# Learning a binding site on an ArsR-family regulator, one swap at a time

The target is an ArsR family transcriptional regulator: MSIQAILDSQQRLVILRSLLDIGGAANESILNDCLDQLGTGRVTRDRVKTLLAWLEEQGLVRIERLAQVQVAHLTGRGQDVAEGRATVPGIKKPRAED

The starting binder is a nanobody of 121 residues, numbered sequentially along the chain: QVQLQESGGGLVQAGGSLRLSCAASGRTSSIVFMGWFRQAPGKEREFVAAIYLRRGLTNYADSVKGRFTISRDNAKNTVYLQMNSLKPEDTAVYYCAAYVKEGEDDYSTYWGQGTQVTVSS

Folding the sequences together gives this model.
């Protein structure tokens, strides 16, 4: 597994768990802040969009547009993955003790 | 659902200040975030600011950072937009929005009627 694949899997999980913690939905700017604060490093807006597009392709989030802003919200399956009830290849498994 | 009522718009000179209010009523416990958007004549509606109600997180469009502040009064389900150092470019109809979780996989956006802000030079 490459360094990039490890980083991808961590950042995907951070997005899902951040959405869960926030109340189910957030815009990309808030998610960028969450990635920064949780120690995955500062990322570009394009990187957040790429992470969200991948999660949407997996059916774990849905992206809606409010004017020029993308808002992502969890699907039911996305919530299951965030809480550790389901596993998706390419997403780090949440720690049960955390 | 959710009903939104804006107030506080008006005419102000450049460099001045205004405070917008948006009161939410109805099923307000399901609101994920509230925010402000604006639309100038002949332009698309653009994001201004949002506040996420569970954690109080805020974020702003680059064009208003440092000049505008979004806040909330949880007891009244009201959000405010304090607009300082106003510029003619801020002239627009300002719309309050609420992004609401209706159910699993079901989210809706509710909009207020809009309030006009006009900044004269």
């Amino acid at each position: 597994m490459s360094i990039q694949a490890i980083l991808d899997s961590q950042q995907r999980l951070v997005i899902l768990r951040s959405l869960l913690d926030i109340g189910g939905a957030a815009n990309e700017s808030i998610l960028n802040d969450c990635l920064d604060q949780l120690g995955t490093g500062r990322v570009t807006r394009d990187r957040v969009k790429t992470l969200l597009a991948w999660l949407e392709e997996q059916g774990l989030v849905r992206i809606e547009r409010l004017a020029q802003v993308q808002v992502a919200h969890l699907t039911g399956r996305g919530q299951d993955v965030a809480e550790g009830r389901a596993t998706v290849p390419g997403i780090k498994k949440p720690r049960a003790e955390d | 659902q959710v009903q939104l009522q804006e107030s506080g718009g008006g005419l102000v000179q450049a460099g001045g200040s205004l405070r917008l209010s948006c009161a939410a009523s109805g099923r307000t416990s399901s609101i994920v975030f509230m925010g402000w958007f604006r639309q100038a004549p002949g332009k698309e509606r653009e994001f201004v600011a949002a506040i996420y109600l569970r954690r109080g997180l805020t974020n702003y469009a680059d064009s208003v950072k440092g000049r505008f502040t979004i806040s909330r009064d949880n007891a009244k389900n009201t959000v405010y937009l304090q607009m300082n150092s106003l510029k003619p470019e801020d002239t627009a109809v300002y719309y309050c929005a609420a992004y609401v979780k209706e159910g699993e996989d079901d989210y809706s956006t509710y909009w207020g009627q809009g309030t006009q802000v006009t900044v004269s030079s």

ArsR-family proteins are typically DNA-binding repressors. The site on this one combines helix residues (L20, D21, I22, S29, I30 and G76 to D80), strand residues (A25 to N27, R62, E64, L66, V69 to L74) and loops that include G23, G24, Q68 and T75. Much of it is greasy, with a few charges and exposed backbone groups around the edges.

The structures here are computed, and each variant is judged by how confident a prediction model is in its interface, not by a lab measurement.

In the starting model, binder CDR2 covers I22, N27 and I30, while CDR3 reaches the strands and G76. Each variant below is built on the running best, which at first is the starting binder.

## Y107L/T109N

Claim: the Y107L/T109N variant, with two swaps in CDR3, is a better binder than the running best. Agree or disagree?

Result: Disagree; it is predicted to bind far worse. The running best stays. Y107 packs on target G24, A25 and H73, and its side chain hydrogen-bonds to the backbone of G24; T109 packs on L66. The variant gets no reliable pose, so its new contacts can't be read. Leucine can't make Y107's hydrogen bond, which may matter, but the two swaps can't be separated.

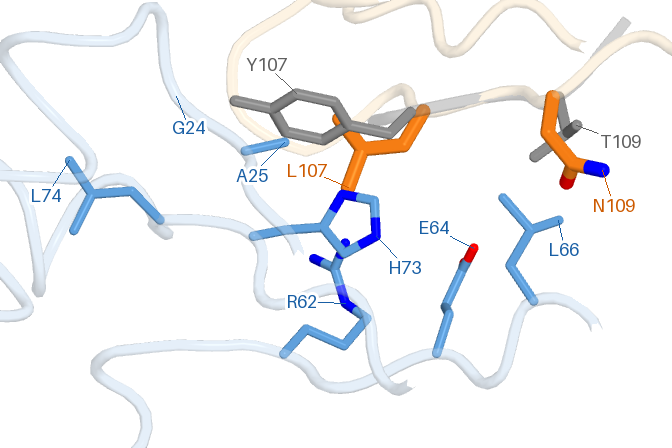
Y107L/T109N near target residues G24, A25, H73 and L66, with the old side chains gray, the new ones orange and the target's residues blue. Dashes in these pictures mark polar contacts in a single prediction; some don't hold up in repeat predictions, and the text doesn't count them.

## Y52R/D105Y

Statement: Y52R/D105Y, one swap in CDR2 and one in CDR3, would impair recognition of the target. True?

Result: True, recognition is predicted to be heavily impaired, and the swaps are dropped. Y52 packs on target I22, A26 and I30 and hydrogen-bonds to N27. D105 bonds to the backbone of G76 through its side chain and to R62 through its own backbone. The model finds no dependable pose for the pair. Arginine puts a charge where Y52 met greasy residues, a plausible part of the problem.

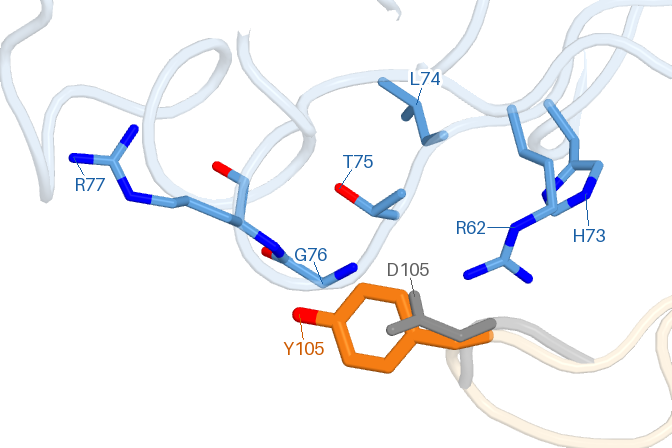
D105Y, laid onto the earlier design's pose, near target residues R62, T75 and G76.

## R55K/Y107Q

True or false: R55K/Y107Q, in CDR2 and CDR3, would cost the binder some of its binding to the target.

Result: True, and the predicted loss is large. The running best is unchanged. R55 forms a salt bridge with target D21, and Y107 makes the G24, A25 and H73 contacts described above. Lysine keeps the positive charge at 55, whereas glutamine removes the aromatic ring at 107. That may point toward Y107Q, but with no trustworthy pose and two swaps together, the cause stays open.

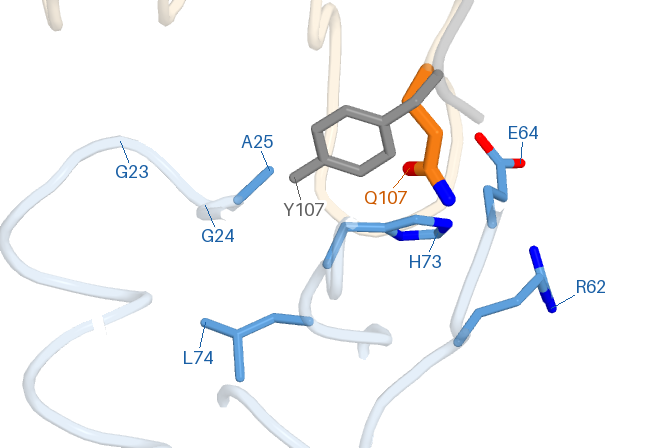
Y107Q, laid onto the earlier design's pose, near target residues G24, A25 and H73.

## L57F

Tighter or looser binding after L57F, a single swap in CDR2?

Result: Looser, by a wide margin in the prediction, so L57 stays. Leucine packs on target I22 and I30. Phenylalanine is also greasy, so lost hydrophobicity is an unlikely explanation; its larger ring may simply not fit. The model offers no confident placement to check this against.

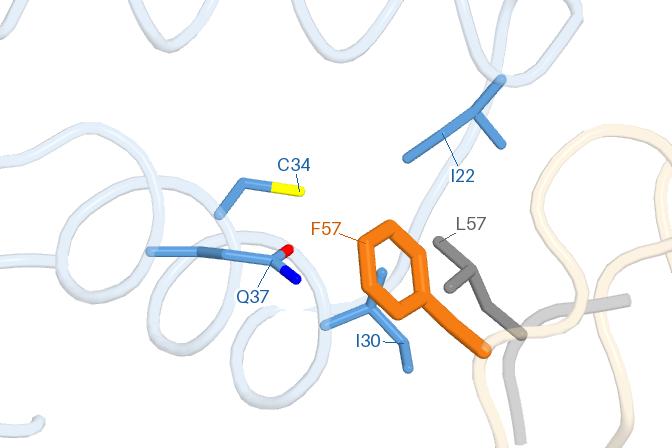
L57F near target residues I22 and I30.

## Y52V/R54T

State how the Y52V/R54T substitution, both swaps in CDR2, alters the interaction between the binder and the target.

Result: The interaction is predicted to be greatly diminished, and the variant is set aside. Y52 supplies packing on I22, A26 and I30 plus hydrogen bonds to N27; R54 packs on I22, and its side chain bonds to the backbone of L20. Both replacements are smaller and probably cover less of the target. Without a settled pose, neither swap can be singled out.

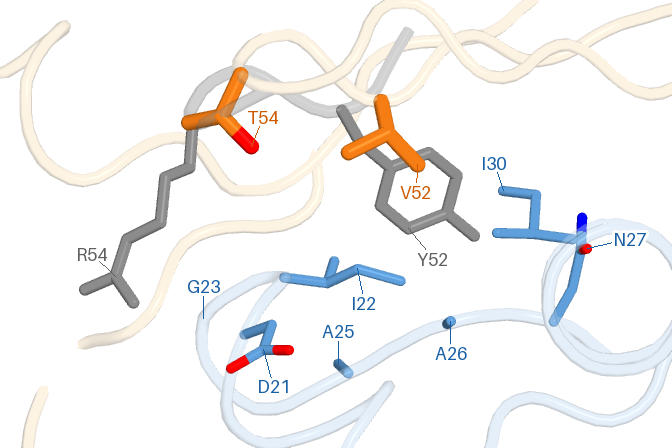
Y52V/R54T near target residues I22, A26, N27 and I30.

## R54Y/D105P

Would the R54Y/D105P variant, altered in CDR2 and CDR3, hurt the binder's grip on the target?

Result: Yes, it is expected to weaken binding severely. The running best holds. R54 bonds to the backbone of target L20, and D105 to that of G76. Proline has no side-chain group to replace aspartate's hydrogen bond, a likely cost. The pose is too uncertain to show what tyrosine does at 54.

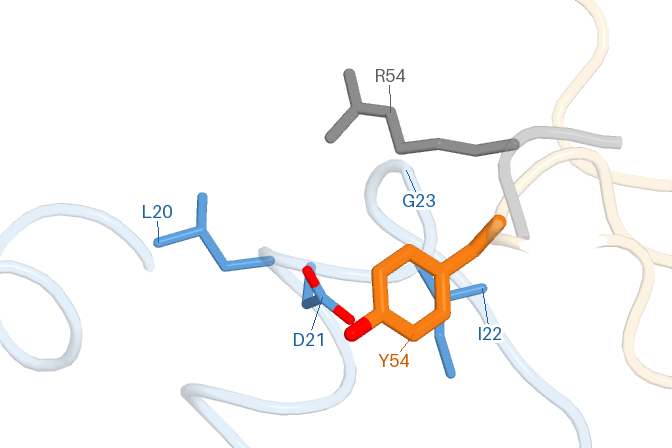
R54Y, laid onto the earlier design's pose, near target residues L20, D21 and I22.

## Y52N

Claim: the Y52N variant, a single CDR2 swap, is a better binder than the running best. Agree or disagree?

Result: Disagree; it is predicted to bind far worse, and Y52 remains. This time the position is tested alone. Asparagine can still hydrogen-bond, but it lacks the aromatic ring that covers target I22, A26 and I30. Losing that greasy surface is the likeliest reason, though no firm pose confirms it.

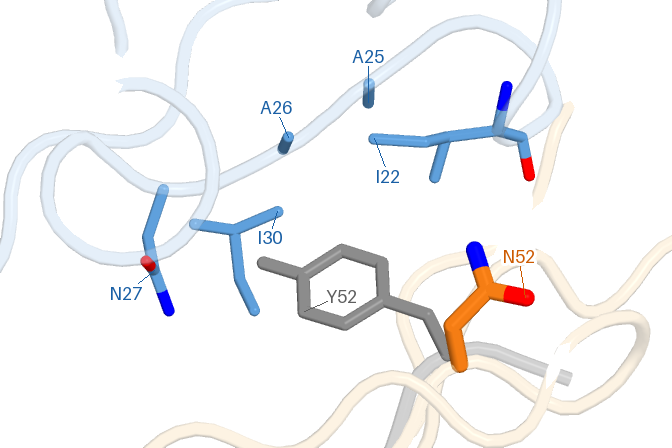
Y52N, laid onto the earlier design's pose, near target residues I22, A26, N27 and I30.

## R54I

Statement: R54I, in CDR2, would impair recognition of the target. True?

Result: True, the predicted impairment is large, so R54 is kept. Here the new contacts can be read. I54 still packs on target I22, but isoleucine can't form the hydrogen bond to the backbone of L20. Elsewhere, R55 loses its salt bridge with D21, D105 its backbone bond to R62, and Y107 its packing on A25. Greasy contact alone seems not to replace arginine's polar role.

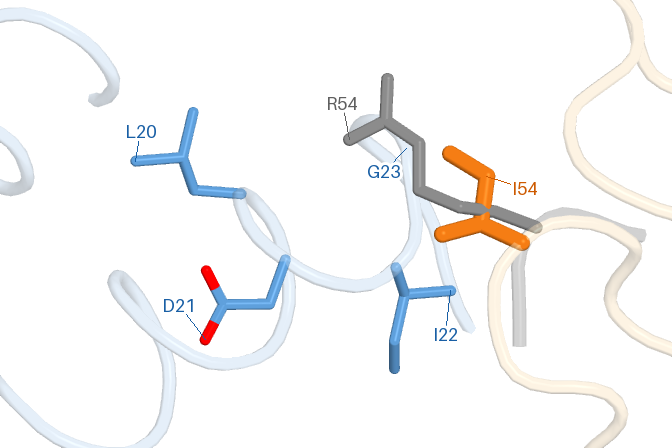
R54I near target residues L20, D21 and I22.

## Y52K/R55I

True or false: Y52K/R55I, a pair in CDR2, would cost the binder some of its binding to the target.

Result: True, a great deal of binding is predicted to be lost. The running best stands. Lysine brings charge to the greasy patch of I22, A26 and I30, while isoleucine can't form a salt bridge with target D21. Either could contribute; the model settles on no pose that would tell them apart.

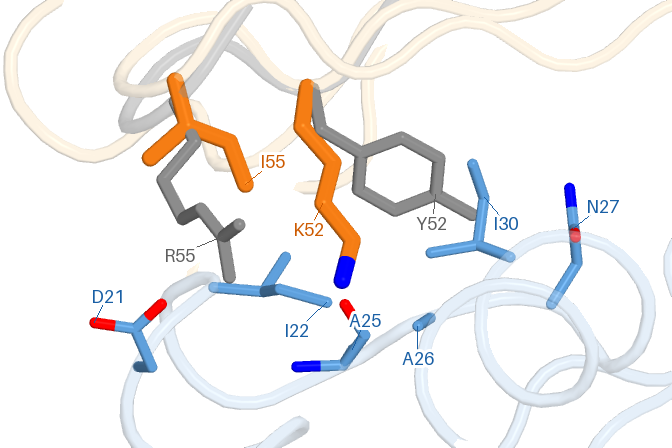
Y52K/R55I, laid onto the earlier design's pose, near target residues D21, I22, N27 and I30.

## Y52P/R55S

Tighter or looser binding after Y52P/R55S, again in CDR2?

Result: Much looser, according to the prediction, and neither swap is kept. Proline has neither tyrosine's ring nor its hydrogen-bonding group, and serine has no charge to pair with target D21. The pose is unreliable and the two effects remain tangled.

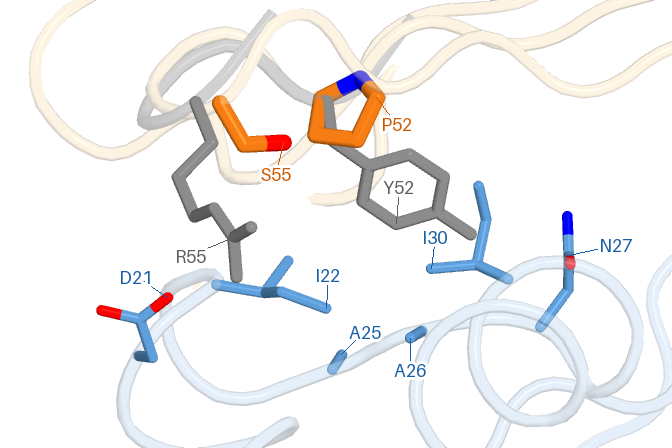
Y52P/R55S, laid onto the earlier design's pose, near target residues D21, I22, N27 and I30.

## D105W

State how the D105W substitution, a single CDR3 swap, alters the interaction between the binder and the target.

Result: The interaction is predicted to be strongly diminished, so D105 stays. W105 packs on target L74, T75, G76 and Q79, more residues than aspartate touched. Yet the hydrogen bonds to R62 and the backbone of G76 disappear, as do V32's packing on G23, R55's salt bridge and E104's packing on G76. The bulky ring probably gains surface at the expense of better-placed contacts.

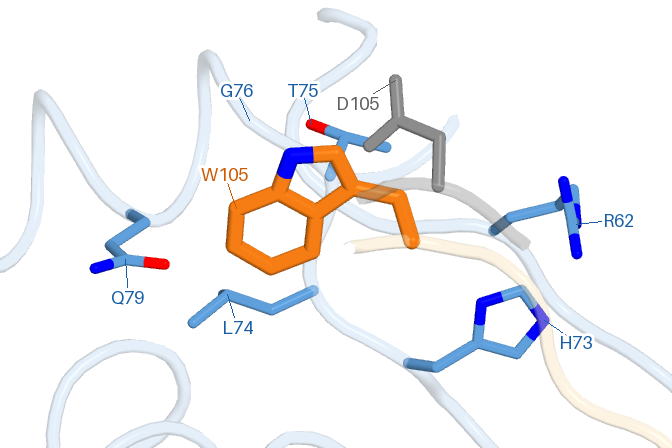
D105W near target residues L74, T75, G76 and Q79.

## L53F/Y99V

Would the L53F/Y99V variant, altered in CDR2 and CDR3, hurt the binder's grip on the target?

Result: No, it is predicted to improve it, and both swaps are carried forward. Position 53 has no steady target contact before or after. Y99 packed on A25 and V71 and hydrogen-bonded to E64; V99 makes only light contact with A25 and L66. Elsewhere, F33 gains packing on A25, F47's backbone bonds to Q68, and Y107's side chain bonds to the backbone of L74, while F33 and W111 leave L66. The local contacts don't explain the gain, and neither swap can claim it.

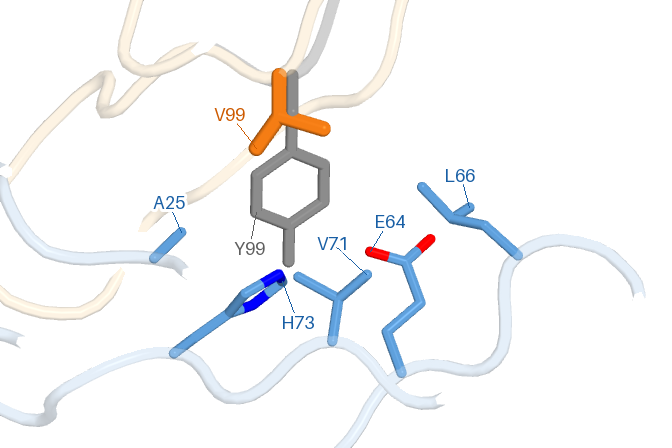
Y99V near target residues A25, E64, L66 and V71.

## R54Y/L57V

Claim: the R54Y/L57V variant, with both swaps in CDR2, is a better binder than the running best, which now carries F53 and V99. Agree or disagree?

Result: Disagree; it is predicted to bind worse, and it is not kept. Y54 packs on target D21 and I22 but loses the hydrogen bond to the backbone of L20. V57 has only a faint contact with I30, where leucine packed on both I22 and I30. Valine's smaller size fits that loss, though the swaps share the blame.

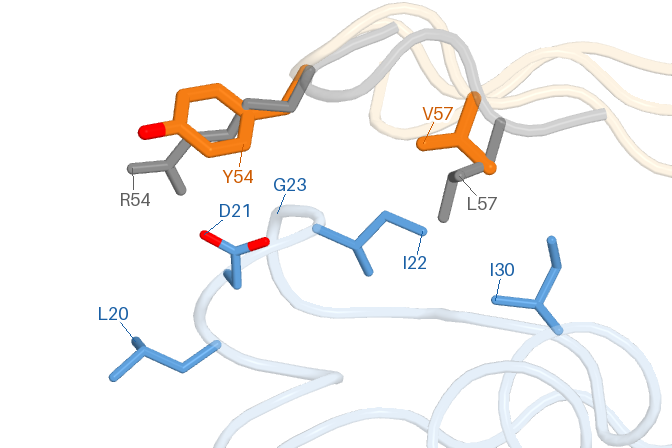
R54Y/L57V near target residues L20, D21, I22 and I30.

## E104R

Statement: E104R, a charge reversal in CDR3, would impair recognition of the target. True?

Result: Not true; recognition is predicted to improve, and R104 joins the running best. E104 only packed on target G76. R104 keeps that packing, hydrogen-bonds to the backbone of G76 and forms a salt bridge with D80. The opposite charges offer a likely reason, even though R104 also sits near the like-charged R85, R55 loses its salt bridge with D21, and D105 its packing on T75.

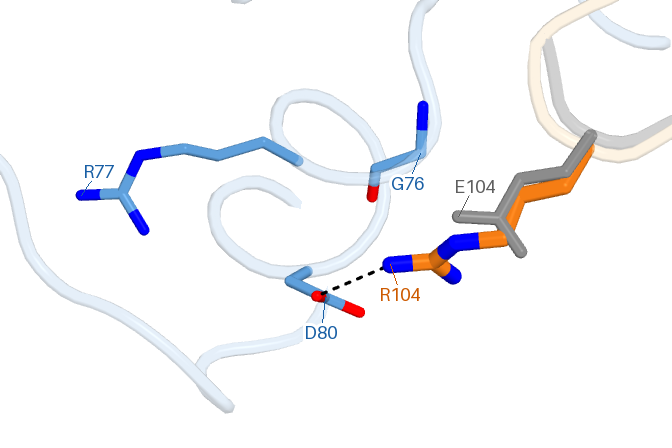
E104R near target residues G76, R77 and D80.

## Y52L/D105E

True or false: Y52L/D105E, in CDR2 and CDR3, would cost the binder some of its binding to the target.

Result: True, with a large predicted loss, so the running best is unchanged. Leucine is greasy but lacks the ring and the means to hydrogen-bond N27. Glutamate keeps the charge of D105 but is longer. The model reaches no secure pose, so the damage can't be divided between them.

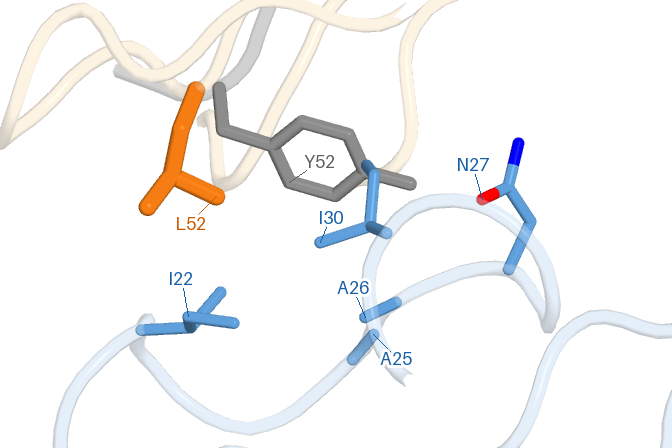
Y52L near target residues I22, A26, N27 and I30.

## Y107M

Tighter or looser binding after Y107M, a single CDR3 swap?

Result: Looser, in the model's estimate, and Y107 stays. In the running best, Y107 packs on target G24, A25, H73 and L74, and its side chain bonds to the backbones of G24 and L74. M107 packs only on G24 and H73. Its own backbone bonds to R62, but D105 loses the same kind of bond. Methionine's inability to replace tyrosine's side-chain hydrogen bonds is a likely reason.

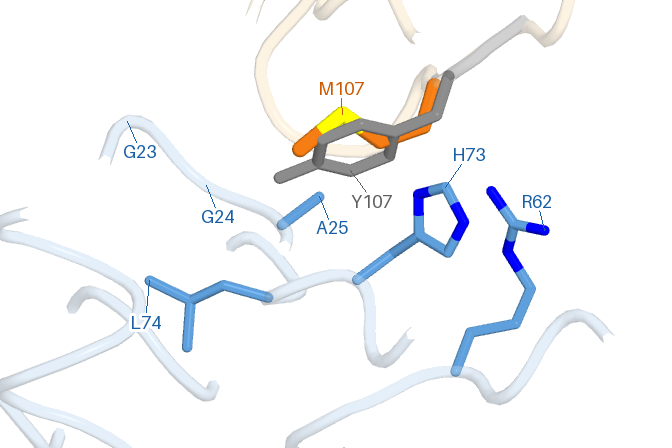
Y107M near target residues G24, A25, H73 and L74.

## The best design

The best design carries L53F, Y99V and E104R, and is predicted to be far better than the starting binder: QVQLQESGGGLVQAGGSLRLSCAASGRTSSIVFMGWFRQAPGKEREFVAAIYFRRGLTNYADSVKGRFTISRDNAKNTVYLQMNSLKPEDTAVYYCAAVVKEGRDDYSTYWGQGTQVTVSS

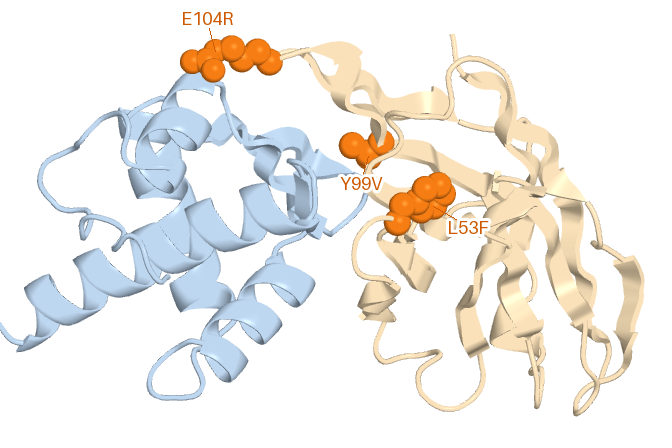
The whole complex, with the target pale blue, the binder pale orange and the side chains that differ from the start shown as orange spheres.

## What this target wants from a binder

The predictions favor tyrosine at binder position 52, where a ring covers I22, A26 and I30 and polar bonds reach N27. Every replacement tried there falls far behind, though only Y52N tests the position alone.

At 54, they favor arginine, which packs on I22 and bonds to the backbone of L20; isoleucine alone keeps only the packing. At 57, leucine looks well sized for I22 and I30: phenylalanine alone does badly, and valine, tested alongside R54Y, makes weaker contact.

In CDR3, a positive charge at 104 suits D80. Aspartate at 105 is favored beside R62 and G76, with tryptophan the clearest warning against bulk. Tyrosine at 107 combines packing with hydrogen bonds to the target's backbone, and methionine alone falls short.

Some doubt remains. R55 was changed only alongside other residues, and its salt bridge with D21 is absent from the best model, so its importance is unclear. The gain from L53F/Y99V belongs to the pair. Overall, the predictions advise against putting charge at 52, trading polar side chains for purely greasy ones at 54 and 107, or assuming that more contact means better binding.